Editing a minibinder against a Bacillota peptidase

The starting design was a 68-residue minibinder whose three helices lay against a largely hydrophobic patch on a peptidase from Bacillota. All structures and binding outcomes described here were computed, not measured.

The target sequence, possibly a single domain of the enzyme: MEKYKQIYIVLSLTGSNFGHLIKFYTKEPYSHVSLAFDKELNEMYSFGRKYPNNPFIAGFVKESLDKGAFLKFKNAECTIYSLDITEDKYYKLKEIIENFKEESDKYSYNLLGILGVIIGYPLETKYKYFCSQFVSHVLIKSGVQLFNKPPGLTTPQDFRIYENKRIIYSGKLNEYTNYNYTI

The starting binder: NSKKDREEFRRVLAEAQETGDDNGSQLKAMKRASKMMIKRLEELEKNGEFTEEDRRMLEALRQILDLL

Co-folded model of the target and the binder:
Amino acid sequence: MEKYKQIYIVLSLTGSNFGHLIKFYTKEPYSHVSLAFDKELNEMYSFGRKYPNNPFIAGFVKESLDKGAFLKFKNAECTIYSLDITEDKYYKLKEIIENFKEESDKYSYNLLGILGVIIGYPLETKYKYFCSQFVSHVLIKSGVQLFNKPPGLTTPQDFRIYENKRIIYSGKLNEYTNYNYTI
Amino acid sequence: NSKKDREEFRRVLAEAQETGDDNGSQLKAMKRASKMMIKRLEELEKNGEFTEEDRRMLEALRQILDLL
Repeated sequence: MEKYKQIYIVLSLTGSNFGHLIKFYTKEPYSHVSLAFDKELNEMYSFGRKYPNNPFIAGFVKESLDKGAFLKFKNAECTIYSLDITEDKYYKLKEIIENFKEESDKYSYNLLGILGVIIGYPLETKYKYFCSQFVSHVLIKSGVQLFNKPPGLTTPQDFRIYENKRIIYSGKLNEYTNYNYTI
Repeated sequence: NSKKDREEFRRVLAEAQETGDDNGSQLKAMKRASKMMIKRLEELEKNGEFTEEDRRMLEALRQILDLL
């Protein structure tokens, strides 16, 4: 008997200056993609700023709505949706994230990968990712393939237009946090 | 020769990937690669075979240099 778990994709108008280049090139409303394991976004991960006051130091981060970049940009627009995946894939995905957490200091932002998106050449390395590349990569490693393109060419647009999804919320990020706490 | 330019862009980018691991090295490599690609696209524009994709790429590369 097949059992399913939910994961969450968070699209936001936040992130690094270089994430905004992809947004400009694709003419998209969102510049950033995050992967979460709960509706309250307590377990949320991406590649982005490691330190809120330094936009140029970026890598693997556990993101939080009440700290860091999201707190700084809490008036930003976002869309949150869920995906159903099999329980085996869910736990494999969590295992993969734990490996990223254990090696967190080895990872850095794939700046040249942005150029790769523009020219259509996927730059895929062991320790460098941009946000949408990271989310697509870990999904694929868990057995979840959403797109017919490599992670190094995957953008926030791909996640936004993906059809087989359930939208949870669309609006300003700070209004989502208020919604979660008023019940 | 648009196909040759695209292959040269890919080669330059792959080589740039190997030159540095820190953010400073990546920024310098990105700037250098972007300047080369812009020059080649501007030459292509003068020779008359210049697609809408080429124009979008040229605009994006110029935006990258403005940020750097």

On the binder's first helix, F9, R10 and L13 covered a surface formed by target L112, L115, I119, Y121 and L123. In the following loop, D21 made a salt bridge with target K128. The second helix supplied Q26, which hydrogen-bonded to the target backbone at Y109, L111 and L112, along with nonpolar contacts from L27, M30 and M37. The third helix lay across target L21, F24, Y25 and I118.

Each variant was built on the running best, meaning the best design up to that point, and compared with it. Edits always refer to binder positions.

The first edit was N23M, on the second helix, where the asparagine had hydrogen-bonded to the backbone of target F56. The binder ended up with better predicted binding, and this variant became the running best. The methionine settled among target F18, F56, Y109 and L111, and binder L27 also reached F56. A flexible, nonpolar side chain probably gained more from this aromatic cluster than the hydrogen bond had been worth.

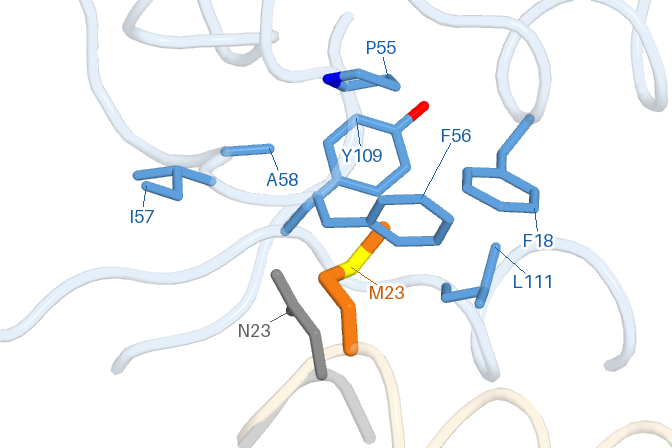
N23M among target F18, F56, Y109 and L111, with the old side chain in gray, the new one in orange and target residues in blue. These views use one predicted model apiece and draw its polar contacts as dashes; some don't hold up in repeat predictions, and the text doesn't count them.

Q63E changed a third-helix glutamine that rested against target F24. This variant was predicted to bind about as well as the running best and was not kept. The glutamate touched target L21 as well as F24. The two side chains have nearly the same shape, and the added charge seemed to matter little.

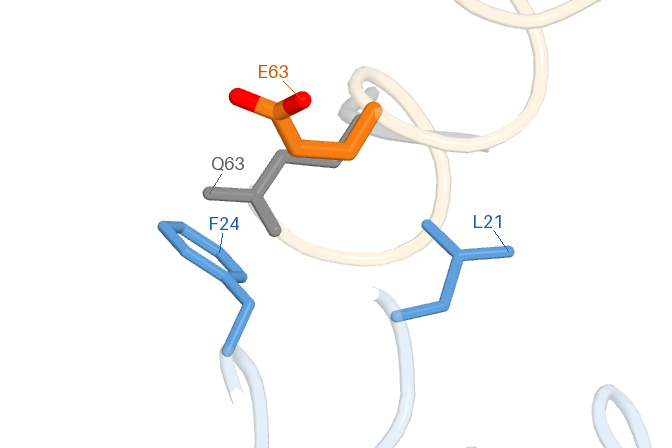
Q63E beside target L21 and F24.

Near the end of the same helix, L67I replaced a leucine touching target N17, F18 and L21. The model suggested little effect on recognition of the target, so the leucine stayed. Isoleucine held on to N17 and L21 but lost F18, a contact that was apparently dispensable from this position.

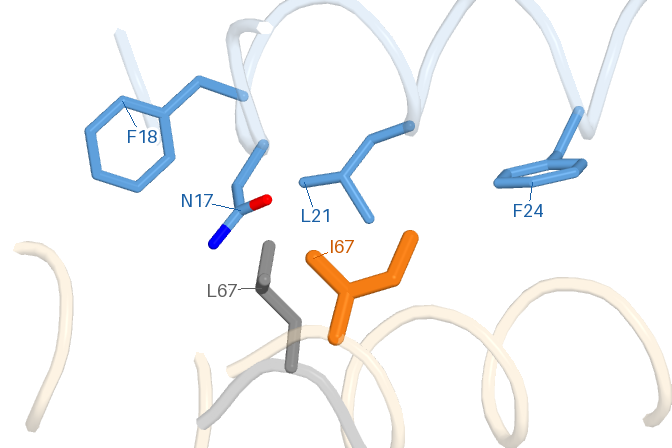
L67I with target N17, F18, L21 and F24.

L27F/A33G/S34F altered the second helix, where L27 lay against target F18, F56 and L111, while A33 and S34 only grazed target L115. Under these edits, predicted affinity fell sharply. The binder could not be placed reliably, so there were no new contacts to interpret. The phenylalanines may have crowded the interface, or glycine may have loosened the helix.

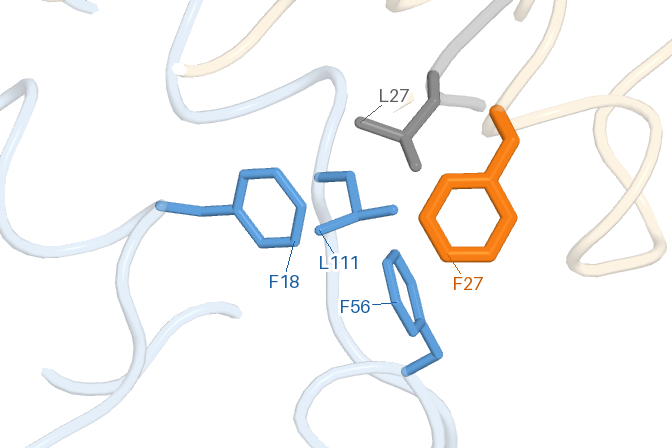
L27F with target F18, F56 and L111.

A16H/M30I/R56E put an edit in each helix. A16 had touched target L112, M30 had spanned target L111, L112 and L115, and R56 had leaned on target Y25. Together, the edits pushed predicted binding downward. H16 only brushed L112, I30 no longer reached L115, and E56 made no lasting contact. Thinner coverage of the target's leucines was a plausible cause, though no single edit could be blamed.

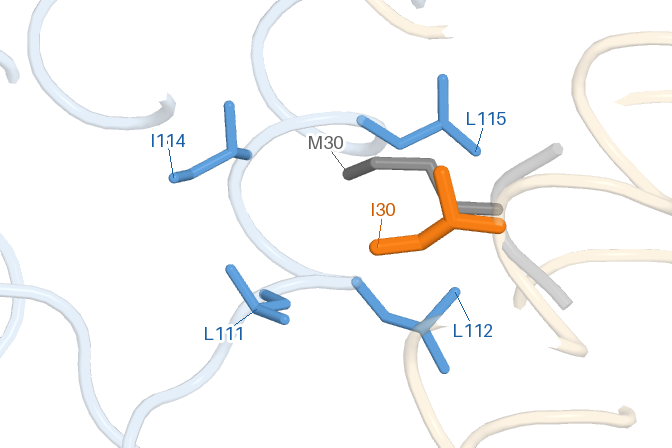
M30I near target L111, L112, I114 and L115.

R10L/L13A/Q17M changed the first helix. R10 had touched target Y121 and Q17 target L123, while L13 sat amid target L112, L115, I119, Y121 and L123. The binder ended up binding far worse in the model. M17 kept its contact, but L10 only skimmed Y121, and A13 had no stable partner on the target. Removing so well surrounded a leucine was the likeliest cause, although that edit was not tested alone.

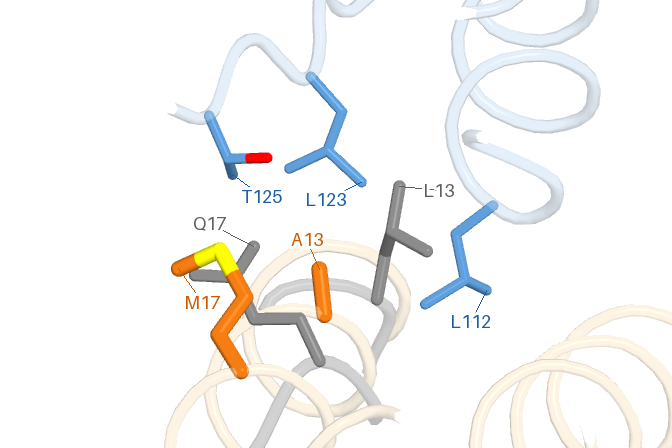
L13A and Q17M near target L112, L123 and T125, with the old binder laid onto the new pose.

L13I/A29L/A60K replaced the same leucine along with two alanines, A29 against target L112 and A60 against target Y25 and I118. This variant was predicted to be a much weaker binder than the running best. I13 reached only target L112 and L123, L29 stayed on L112, and K60 kept only Y25. Binder M37 also lost target L115. Isoleucine's different branching may have fitted poorly, or the larger replacements for alanine may have held the surfaces apart.

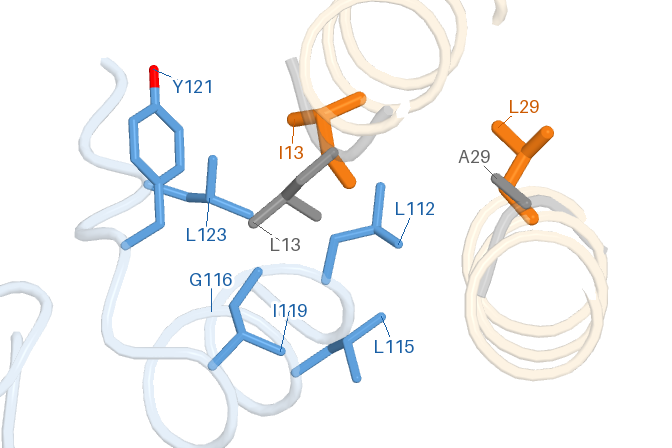
L13I and A29L with target L112, L115, I119, Y121 and L123.

A60P changed only the third-helix alanine facing target Y25 and I118. The model suggested that recognition was essentially unaffected, and the edit was not carried forward. Proline kept both contacts. It often disrupts a helix, but its compact ring seemed to be accommodated here.

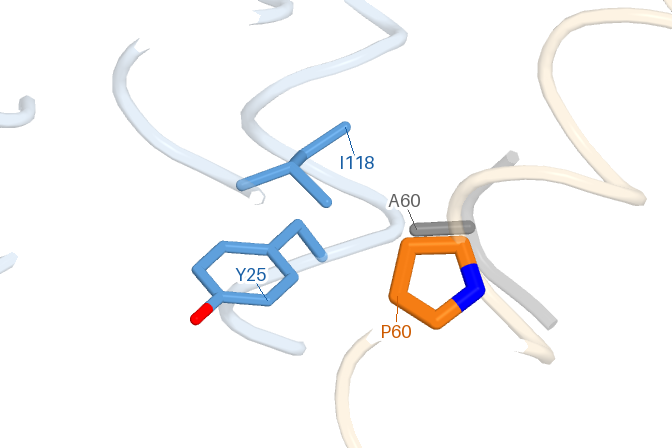
A60P beside target Y25 and I118.

S34D/A60H/L61Y combined another change to that alanine with edits at S34, in light contact with target L115, and L61, which touched target I118. Under these edits, computed affinity dropped steeply. D34 had no lasting contact, H60 kept only target Y25, and Y61 met target I119 instead of I118. Binder M37 again lost L115. The new rings may have disturbed the fit, and a charge near a hydrophobic surface could have added to the cost.

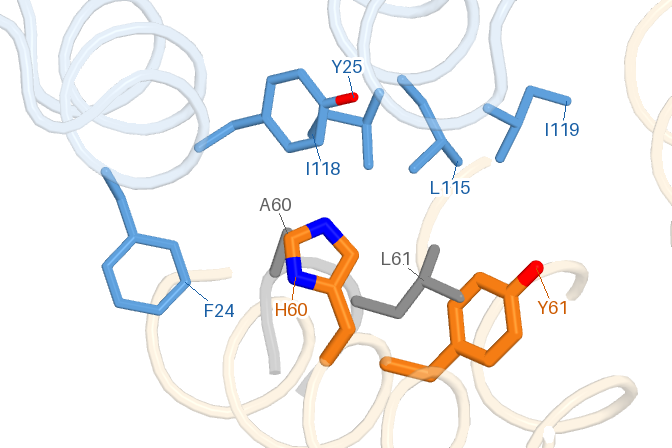
A60H and L61Y with target F24, Y25, L115, I118 and I119.

M30F/S34A/R56F replaced the methionine on target L111, L112 and L115, the serine near L115 and the arginine on target Y25. Basically, predicted binding went nowhere, and the running best stood. F30 touched the same leucines, A34 still grazed L115, and F56 of the binder had no consistent target contact. This suggested that position 30 could accept an aromatic ring and that the arginine's contact was not essential.

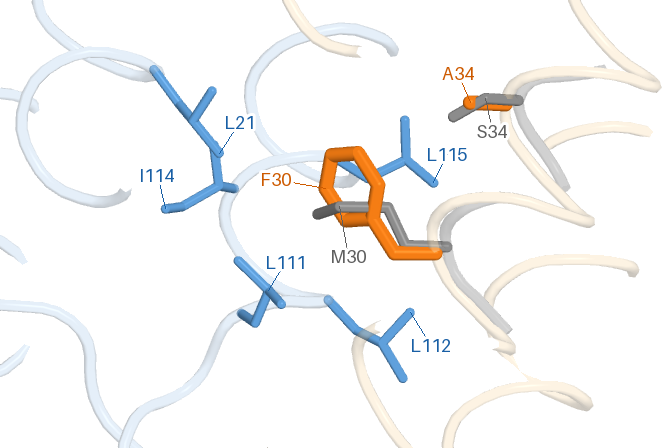
M30F and S34A near target L21, L111, L112 and L115.

F9H/L61Y/I64L involved the first and third helices. F9 had touched target I119, L61 target I118, and I64 target L21 and I118. The binder ended up with far worse predicted binding. H9 stayed on I119, while Y61 and L64 both left I118 and met target L115, which binder M37 lost. Both variants containing L61Y fared badly, hinting that tyrosine intruded on the central packing, but each carried other edits too.

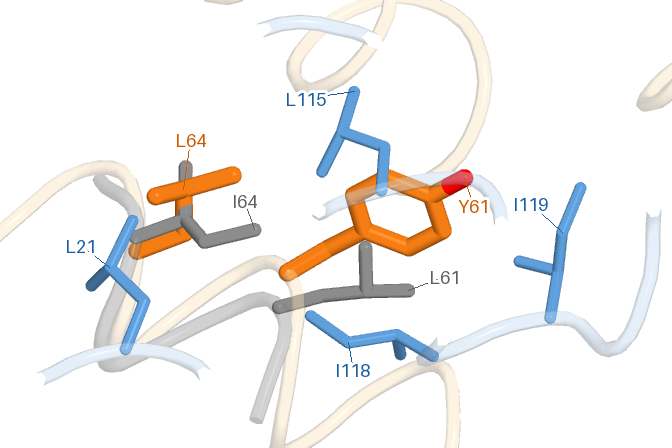
I64L and L61Y with target L21, L115, I118 and I119.

R10F/A33W/S34Y put aromatic rings in place of the arginine on target Y121 and the two small residues at the edge of target L115. This variant was a far weaker binder than the running best in the prediction. F10 kept Y121, W33 lay against target L115 and I119, and Y34 brushed target I118. The whole binder shifted, and its L13 lost target L112, L115 and I119. The tryptophan may have displaced L13 from that surface.

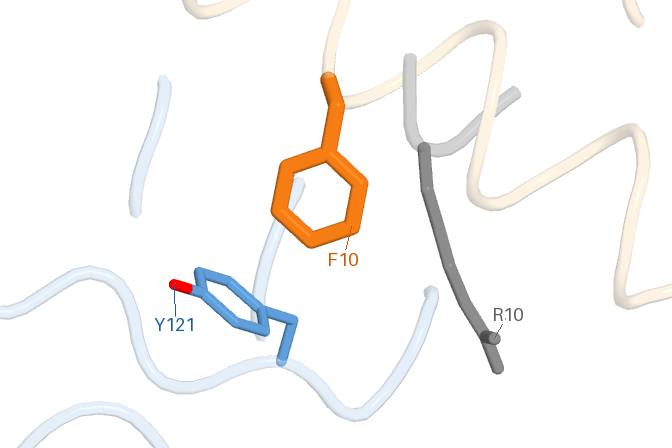
R10F beside target Y121, with the old binder laid onto the new pose.

R10L/T19W/M37Y changed that arginine again, plus a loop threonine that skimmed target L112 and the methionine resting on target L115 and I119. The model suggested that recognition was severely hindered. L10 touched target I119 and Y121, both of which binder L13 lost, and neither W19 nor Y37 held a target contact. The loss of snug packing by M37 and L13 probably outweighed anything the new leucine added.

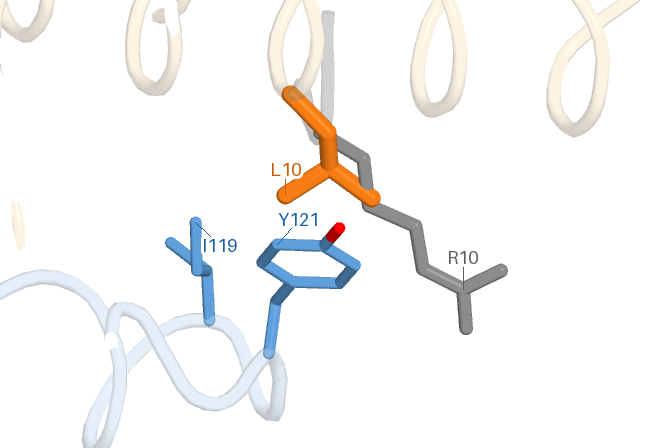
R10L beside target I119 and Y121.

N1S/Q17A/M57I changed the binder's first residue, which had no regular target contact, the first-helix glutamine on target L123 and the third-helix methionine on target I119. Under these edits, predicted affinity went up, and all three joined N23M in the running best. S1 remained free, A17 still touched L123, and I57 only grazed target I118 and I119. The contacts did not explain the gain. Alanine's preference for helices may have helped, but no edit was isolated.

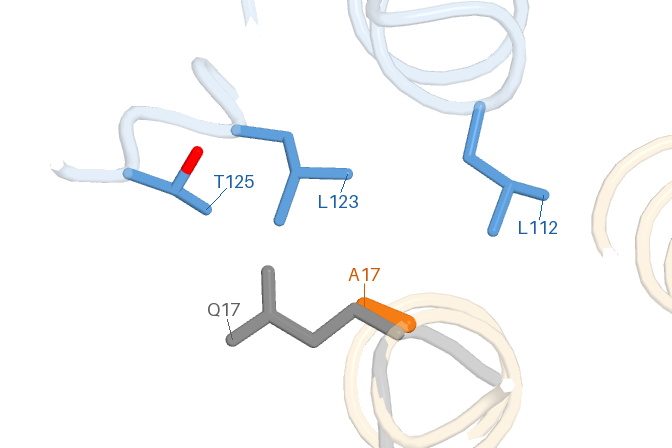
Q17A near target L112, L123 and T125.

Q63E was then tried on the new running best, where the glutamine still touched target F24. The edit pushed predicted binding neither up nor down to any real extent and was left out. As before, glutamate contacted target L21 and F24, supporting the idea that this site tolerated either the amide or the acid.

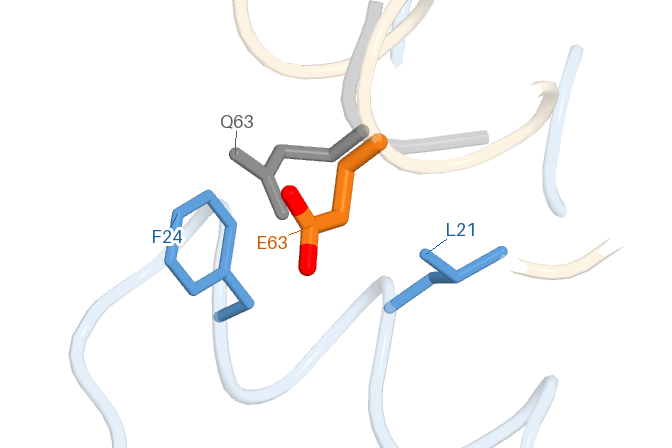
Q63E with target L21 and F24.

R10M/M30L/Q63V replaced the arginine on target Y121, the methionine on target L111, L112 and L115, and the glutamine on target F24. The binder ended up binding worse in the model. M10 and L30 kept their predecessors' partners, while V63 traded F24 for target L21. So little changed that the contacts gave no clear explanation, though valine's poor fit to helices was one possibility.

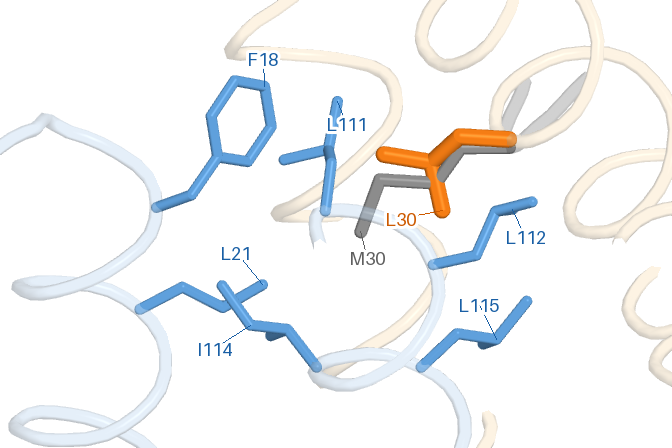
M30L among target F18, L21, L111, L112 and L115.

E59A removed a third-helix glutamate that had no persistent contact with the target. The variant was predicted to be much the same as the running best and was not adopted. The alanine came only lightly against target F24, probably too peripheral a contact to matter.

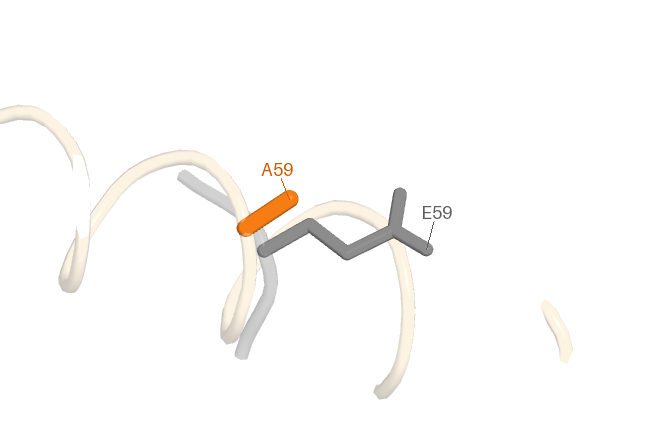
E59A, with no target residue close enough to be drawn.

The best design overall was N1S/Q17A/N23M/M57I. It was predicted to bind far better than the starting design, with a confidently modelled interface.

Its sequence: SSKKDREEFRRVLAEAAETGDDMGSQLKAMKRASKMMIKRLEELEKNGEFTEEDRRILEALRQILDLL

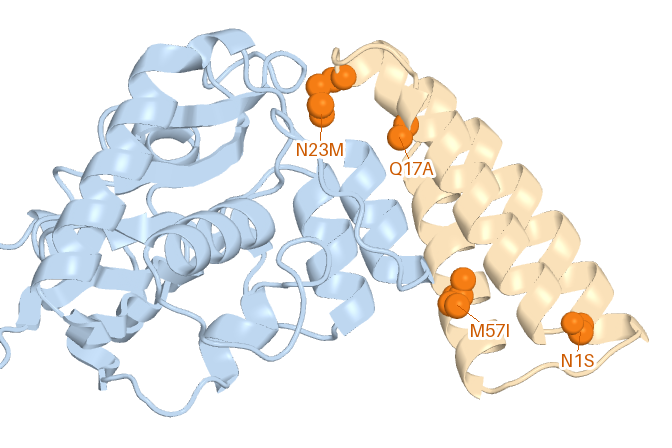
The final complex, with the target in pale blue, the binder in pale orange and the side chains that differ from the start as orange spheres.

Against this target, the predictions favored closely fitted nonpolar side chains around a few polar anchors. The clearest lesson was methionine at binder position 23, reaching target F18, F56, Y109 and L111, since this was the only edit that improved predicted binding when tried alone. Binder L27 and M30 continued that surface, F9, L13 and M37 covered the region of target L115 and I119, and I64 bridged target L21 and I118. The anchors were binder Q26, bonded to the target backbone, and D21, paired with target K128. Both interactions remained in the final design, though neither residue was tested by an edit.

There was some freedom along the binder's third helix, where the model tolerated alanine at 59, proline at 60, glutamate at 63 and isoleucine at 67. Position 30 accepted phenylalanine in one combination, whereas combinations with leucine or isoleucine there did worse.

The cautions all came from combined edits, so they are less certain for any one position. The predictions favored keeping leucine at 13 and methionine at 37, leaving positions 33, 34 and 60 compact, and avoiding tyrosine at 61. Every large predicted loss with an interpretable structure took contacts away from binder L13 or M37, so the fit of those side chains against target L115 and I119 looked like the part to protect.